# Mutations in a nanobody against a tick DDE Tnp4 domain-containing protein

The target is a DDE Tnp4 domain-containing protein from Rhipicephalinae ticks, and the sequence used may be one domain of it. The site spans several helices and an adjoining strand and loop, mixing hydrophobic and charged side chains. All structures and outcomes here are computational predictions, untested by experiment.

Target sequence: MQTVVGDLVRVSQQYVSRCVWEITKVICLRLFPKYVRLPDAADANAVMARFYAIGLFLGVTGCIDCTHVPIVSPGGENPEVFRNRKGYFSLNVQAITGPELQFFDVVASWPESVHDSRIFTNSRVMALYEQKAVPGVLLGDQGYACLPFLMTPLKNPQTRAEKRYNKSQIKTRNSVERTFGVWKRRFACLRVKLLTDTDRSAAIITACAVLHNIACLRRDPCPLSDEAHPDVNLPDNPSQRDPDTVAGAQVHSCYIRRYFSSGNEHTGPVQT

Starting nanobody (VHH): EVQLVESGGGLVQAGGSLRLSCVASGITLSGQPLAWYRQPPGNERDWVATIFLPLGEYADSVKGRFTVSRDNAKNTLYLQMNSLEPEDTATYYCWDPTFGIWGQGTLVTVSS

The two are predicted to dock like this:
């Protein structure tokens, strides 16, 4: 959907802009809380089972990552906080995704310069998992701190158990990259450039996530050849990454030992 | 610990103005819906306004008089109340629907 040019529509750009904005308001205010929800205790077992079918990783209730959405140069006193290292402006969008390529959470209002782990550390999602209000664990990439509820791949796996853990973790987490790919293909404005201020751009991004989830409920097919990649940015400086916790490292090691140490190598792939 | 703390309530004359603040700690307010509710004495809590990103929605009883806004740098939600009426007398709460949490409330009294 093009959000700027009305050359296929005979009405003025002013009228089209007002219509899109009114629709965006309804989607964000009324539909977001209905369609973009973290799993609760009633949903958690089904979500965990679906993730296990993908990559044999027990206890997963979501995969976390961030993606960049290009924007016009923002106004204000400090527009450079939105500039990525490729020289264009973007918002850094944190998402939690489910095993059917749906969004469980979206936070679209952070400047590009903020490290992914810092977005998560102050997020409502972190507090919900820390309080165990959402069951299970999240999977994240190496840019996230290891926490009791946030499992990340090992940097240098050495043992067979550690290698099996990484393979399972990466395979299961692939759903978030696929979700971003399908999402950005469905909504071209997320790839090309949003032409509104940062707050309005964040609302449009959020509305697109809601519409994506509605499409998922209608069981729209996922294109197998759709590999729309998010724009690559160095997501972190290692010195800016939040440190692992002792409790997180202990849970991580225990999880690897319990679930990946005693495998027959022929217990491998998920039977569908 | 996640907390919401309201402030800015007090006694004000009818026709006056007041700005309420809701400061969050333990979370960042940006990127999620936030709301103001009020509880008049002896009554149930009534929805007043919702902010989501730059979007604001208002109850009919306050539309045109109240404005909701957010300052992300201060992690603060505001409610600007103009043209206050005695019927606006209530304890005002901010609400985070993601956590299902309320602040402790701030009392606004509007005298005739």
């Amino acid at each position: 959907m093009q959000t700027v040019v009305g050359d296929l529509v005979r009405v003025s750009q002013q009228y089209v802009s007002r219509c899109v904005w009114e629709i965006t308001k309804v989607i964000c205010l009324r539909l977001f809380p209905k369609y973009v929800r973290l799993p609760d205790a009633a949903d958690a077992n089904a979500v965990m089972a679906r993730f296990y079918a993908i990559g044999l990783f027990l206890g997963v209730t979501g995969c976390i990552d961030c993606t960049h959405v290009p924007i016009v140069s923002p106004g204000g006193e400090n527009p450079e906080v939105f500039r990525n290292r490729k020289g264009y402006f973007s918002l850094n969008v944190q998402a939690i995704t489910g095993p059917e390529l749906q969004f469980f959470d979206v936070v679209a209002s952070w400047p590009e310069s903020v490290h992914d782990s810092r977005i998560f550390t102050n997020s409502r999602v972190m507090a919900l998992y820390e309080q165990k209000a959402v069951p299970g664990v999240l999977l994240g990439d190496q840019g996230y701190a290891c926490l009791p509820f946030l499992m990340t791949p090992l940097k240098n796996p050495q043992t067979r158990a550690e290698k099996r853990y990484n393979k399972s973790q990466i395979k299961t987490r692939n759903s978030v990259e696929r979700t971003f790919g399908v999402w950005k293909r469905r909504f071209a404005c997320l790839r090309v450039k949003l032409l509104t201020d940062t707050d309005r751009s964040a609302a449009i991004i959020t509305a697109c996530a809601v519409l994506h989830n509605i499409a998922c409920l209608r069981r729209d097919p996922c294109p197998l050849s759709d590999e729309a990649h998010p724009d690559v940015n160095l997501p972190d400086n290692p010195s800016q990454r939040d440190p692992d916790t002792v409790a997180g490292a202990q849970v991580h090691s225990c999880y690897i030992r319990r679930y990946f140490s005693s495998g027959n190598e022929h217990t491998g792939p998920v039977q569908t | 610990e996640v907390q919401l703390v309201e402030s800015g309530g007090g006694l004000v004359q009818a026709g006056g103005s007041l700005r309420l603040s809701c400061v969050a700690s333990g979370i960042t307010l940006s990127g999620q819906p936030l709301a103001w509710y009020r509880q008049p004495p002896g009554n149930e809590r009534d929805w007043v306004a919702t902010i989501f990103l730059p979007l604001g929605e208002y109850a009919d009883s306050v539309k045109g008089r109240f404005t909701v806004s957010r300052d992300n740098a201060k992690n603060t939600l505001y409610l600007q109340m103009n043209s206050l009426e005695p019927e606006d007398t209530a304890t005002y709460y901010c609400w985070d629907p993601t956590f299902g949490i309320w602040g402790q409330g701030t009392l606004v009294t509007v005298s005739s």

Numbering is sequential along each chain and follows no antibody scheme. Initially, the binder's CDR1 lies along target S109, W110, N122 and R124. CDR2 meets the helical surface that includes target W21, C28, L29, A202 and A203, while CDR3 covers target R124, A127 and L128. Every mutation is in the binder, and each trial modifies the incumbent, the best design so far.

## Trial 1: Q32L + L53Y

With Q32L + L53Y, the binder is predicted to grip the target worse. In the incumbent, CDR1 Q32 rests against target R124, and CDR2 L53 against target A202 and A203. The variant cannot be placed reliably, so its contacts are unknown. Either the lost polarity beside the arginine or the added bulk against the alanines could be responsible.

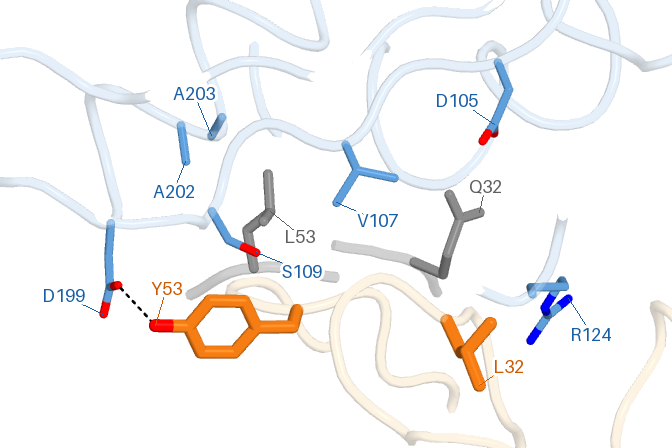
Binder Q32L + L53Y near target R124, A202 and A203, with old side chains gray, new ones orange and target residues blue. In every panel, a dashed line is a polar contact in that particular model; the text counts only contacts that most of the models share.

## Trial 2: Q32E + E57D

The Q32E + E57D mutant looks like an improvement in the model. Binder E32 still lies against target R124 and now forms a salt bridge with it. In CDR2, the shorter D57 preserves the salt bridge to target R30 and also touches target L29. Added charge pairing is a plausible cause, though neither mutation is isolated. Both are carried forward.

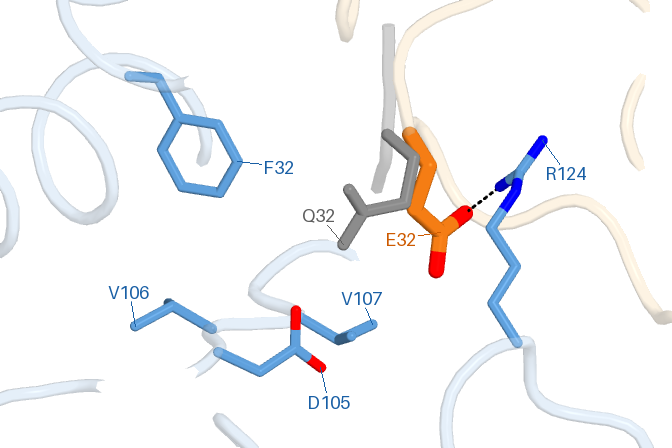
Binder Q32E among target F32, D105, V107 and R124.

## Trial 3: L53F

The L53F variant, built from the new incumbent, is predicted to be much the weaker binder. Binder L53 fits against target A202, A203 and T206, whereas phenylalanine yields no dependable pose. This close helical surface probably cannot accommodate a rigid aromatic ring, which would also fit the result with tyrosine in trial 1.

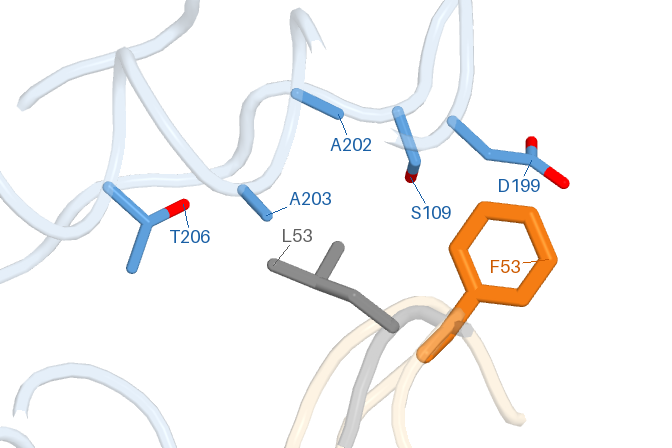
Binder L53F beside target A202, A203 and T206.

## Trial 4: I27R + L34G + L55I + F99Y

The I27R + L34G + L55I + F99Y variant shows sharply reduced predicted binding. Beforehand, binder I27 and F99 lean on target R124, L34 grazes it, and L55 covers target W21, K25, C28 and L29. The new binding geometry is uncertain. An arginine at 27 might repel target R124, but no mutation can be singled out.

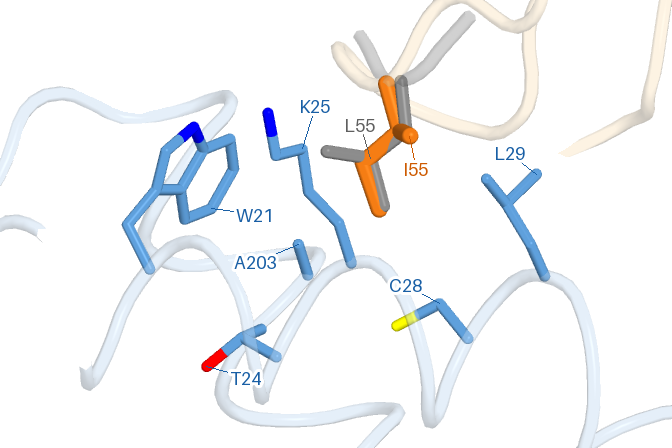
Binder L55I near target W21, K25, C28 and L29.

## Trial 5: L53F + D57P

L53F + D57P, when placed in the incumbent, shifts predicted binding very unfavorably. Again no trustworthy pose emerges. Proline removes the binder carboxylate that pairs with target R30 and constrains the backbone. Because L53F alone already causes a large loss, the proline's own effect cannot be judged.

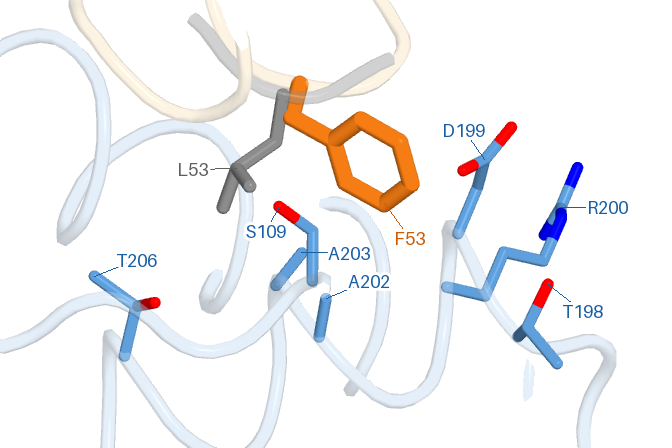
Binder L53F near target A202, A203 and T206, with the variant laid onto the earlier design's pose.

## Trial 6: G26L + S30Y

What is modeled here is G26L + S30Y in CDR1, and it appears to impair binding. Binder position 26 only brushes target N122, as either glycine or leucine. Y30 retains the serine's contact with target W110 but loses its backbone hydrogen bond to target S109, and binder E32 now sits near the like-charged target D105. The larger side chains may displace the loop.

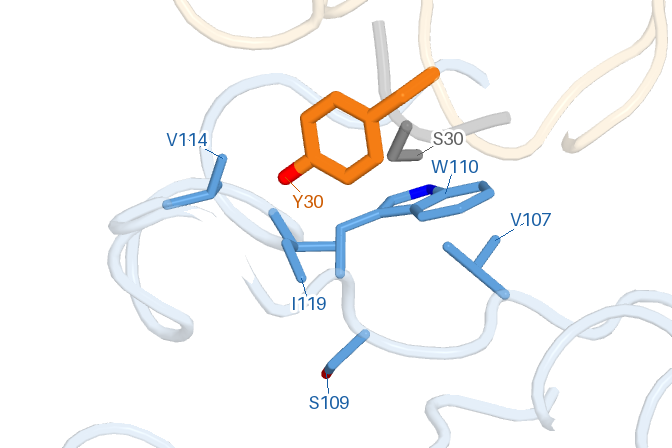
Binder S30Y beside target S109 and W110.

## Trial 7: E32D + F52A + P54R + T98W

With E32D + F52A + P54R + T98W, the predicted grip is about the same. Binder D32 keeps the salt bridge to target R124 but approaches target D105. A52 retains contact with target L29 while giving up target C28, F32 and T206. R54 turns the proline's contact with target D199 into a salt bridge, and W98 touches target R124 but loses L128. Gains and losses may cancel, and the incumbent stays.

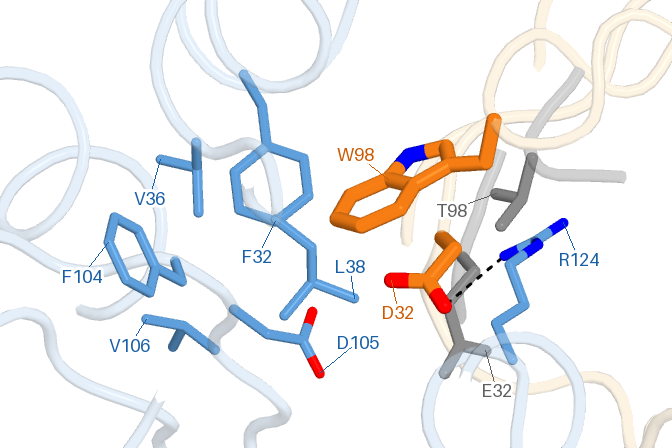
Binder E32D + T98W near target F32, D105 and R124.

## Trial 8: L55F

The L55F mutant looks like a step forward in predicted binding. The CDR2 phenylalanine keeps the leucine's contacts with target W21, K25, C28 and L29 and extends to target T24 and A203. Unlike position 53, this position seems to have room for a ring, which covers more of the largely nonpolar surface. L55F is carried forward.

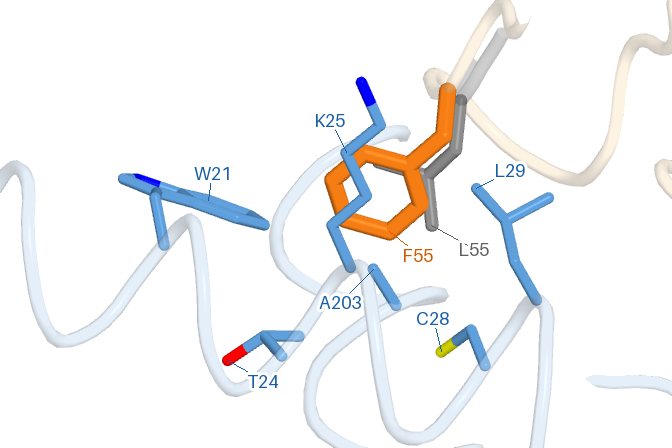
Binder L55F among target W21, T24, K25, C28, L29 and A203.

## Trial 9: E32K + L34I

Built from the incumbent, the E32K + L34I variant is predicted to be neither stronger nor weaker. Binder K32 stays against target R124, but its salt bridge is now to target D105. I34 loses the leucine's marginal contact with target R124. Lying between opposite charges, position 32 can apparently pair with either. Neither mutation is kept.

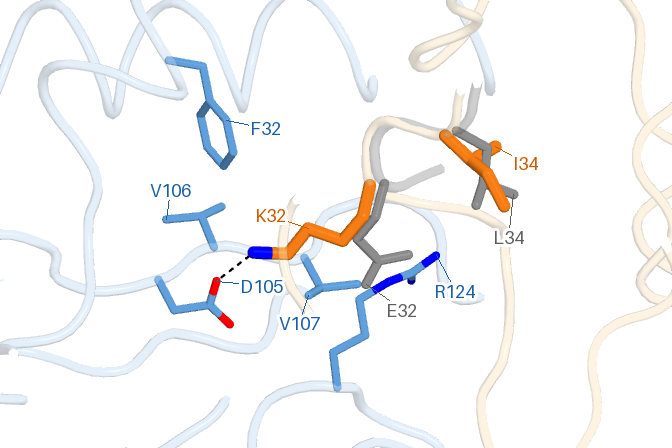
Binder E32K + L34I near target D105, V107 and R124.

## Trial 10: D57M

The D57M variant shows greatly reduced binding in the model. Methionine still touches target L29 but cannot form the salt bridge to target R30, and binder T28 loses its packing against target N122. Since both glutamate and aspartate make that bridge, negative charge seems to matter more here than hydrophobic contact.

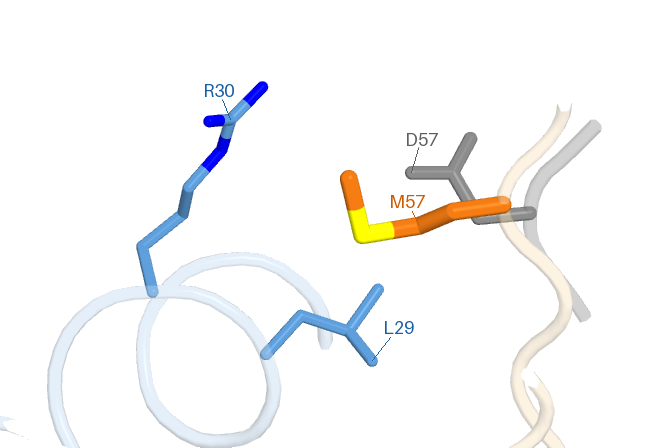
Binder D57M beside target L29 and R30.

## Trial 11: F99L

F99L, introduced into the incumbent, shifts predicted binding favorably. The CDR3 leucine remains against target R124 and L128 and gives up the phenylalanine's contact with target A127. The contacts do not explain the gain, although a smaller, more flexible side chain may fit more easily. F99L is carried forward.

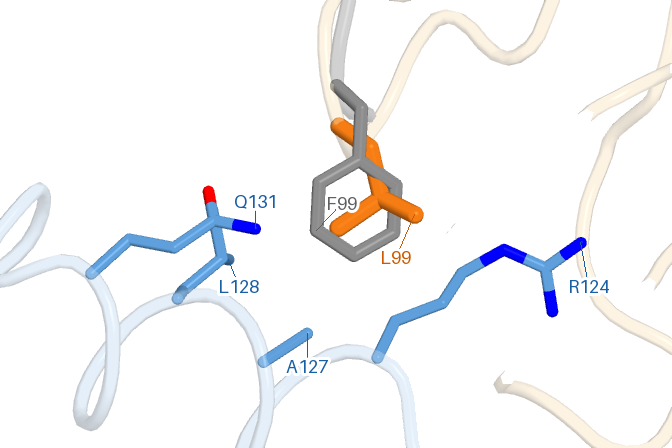
Binder F99L near target R124, A127 and L128.

## Trial 12: D57Y

The modeled change is D57Y, and it appears to impair binding severely. Tyrosine contacts target K25 and L29 and hydrogen-bonds to the K25 backbone, but the salt bridge to target R30 disappears. Binder F52 and F55 also lose contact with target L29. As with methionine, neutral contacts seem a poor substitute for the charge pair.

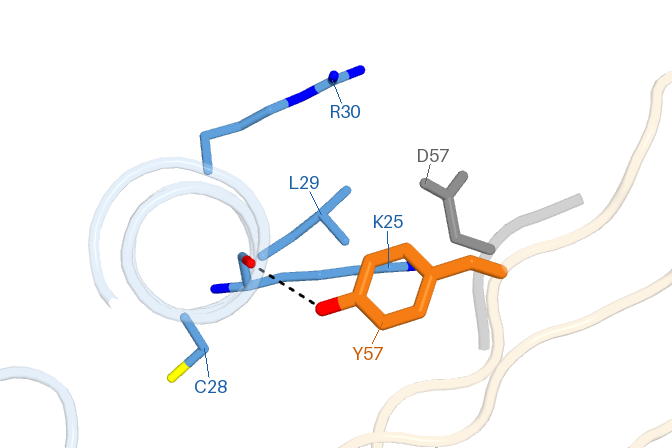
Binder D57Y near target K25, L29 and R30.

## Trial 13: T28N + S30V + F52Y + D57Q

With T28N + S30V + F52Y + D57Q, the binder is expected to grip the target far worse. Binder N28 keeps the backbone hydrogen bond to target N122, and V30 adds contact with target S109. However, Y52 loses target F32 and T206, Q57 loses the salt bridge to target R30, and binder E32 no longer pairs with target R124. The result fits the other neutral replacements at 57, though the cause is not isolated.

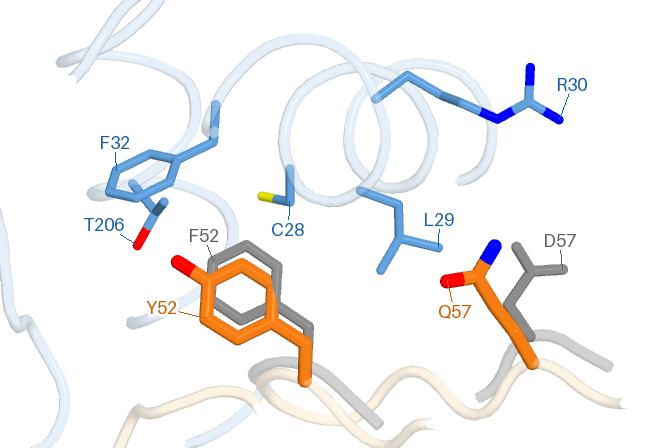
Binder F52Y + D57Q near target C28, L29, R30, F32 and T206.

## Trial 14: G31H + P33L + P97E + T98L

The G31H + P33L + P97E + T98L mutant looks like an improvement in the prediction. In CDR1, G31 offered only a backbone hydrogen bond to target S109. H31 nestles against target F32, V107, A108, S109 and T206, and hydrogen-bonds to target R124, T206 and the V106 backbone. Binder L33 trades the proline's faint contact with target R124 for packing on target L29 and P33.

In CDR3, E97 merely grazes target P33, while L98 adds target F32 and P33 to the threonine's contact with target R124. Filling previously unused space probably helps, but the credit belongs to the set, which is kept.

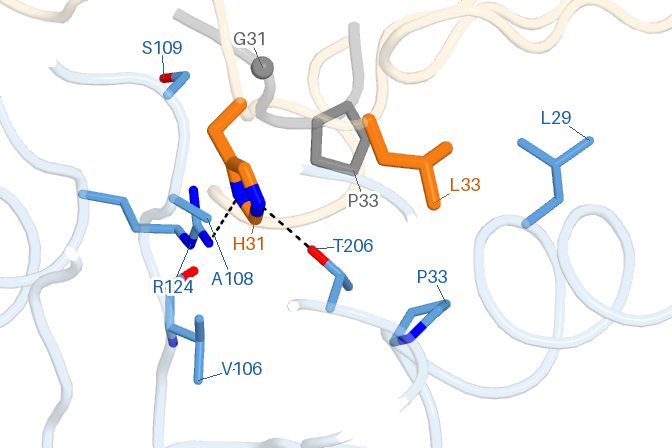
Binder G31H + P33L near target L29, P33, V106, S109, R124 and T206.

## The resulting design

The best design overall carries G31H + Q32E + P33L + L55F + E57D + P97E + T98L + F99L. It is predicted to bind far better than the start, and its interface is modeled with confidence.

Final sequence: EVQLVESGGGLVQAGGSLRLSCVASGITLSHELLAWYRQPPGNERDWVATIFLPFGDYADSVKGRFTVSRDNAKNTLYLQMNSLEPEDTATYYCWDELLGIWGQGTLVTVSS

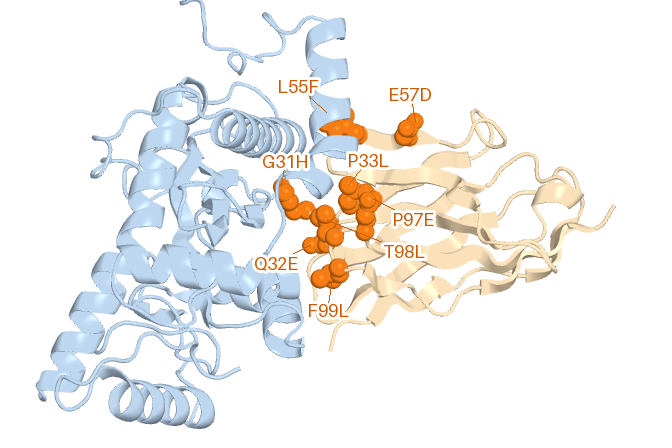
The whole final complex, with the target pale blue, the binder pale orange and side chains that differ from the start as orange spheres.

## What the predictions favor

On the target's helical surface, the predictions favor hydrophobic CDR2 side chains of the proper size: phenylalanine at binder 55, over target W21 to L29, and leucine at binder 53, against target A202 and A203. Binder F52 also packs here, although one combination tolerates alanine.

Around target R124, they favor leucine over phenylalanine at binder 99 and a charged residue at binder 32, where glutamate is retained but aspartate and lysine are tolerated in combinations. Binder H31, L33 and L98 supply extensive packing, with hydrogen bonds from the histidine, but are supported only as a group with E97. Binder I27, T28 and S30 continue the interface along target S109, W110 and N122 to R124.

An acidic residue is favored at binder 57, probably for target R30, although that salt bridge is not among the final model's contacts. The clearest things to avoid are neutral replacements at 57 and aromatic rings at 53, with weaker evidence against added bulk at binder 26 and 30.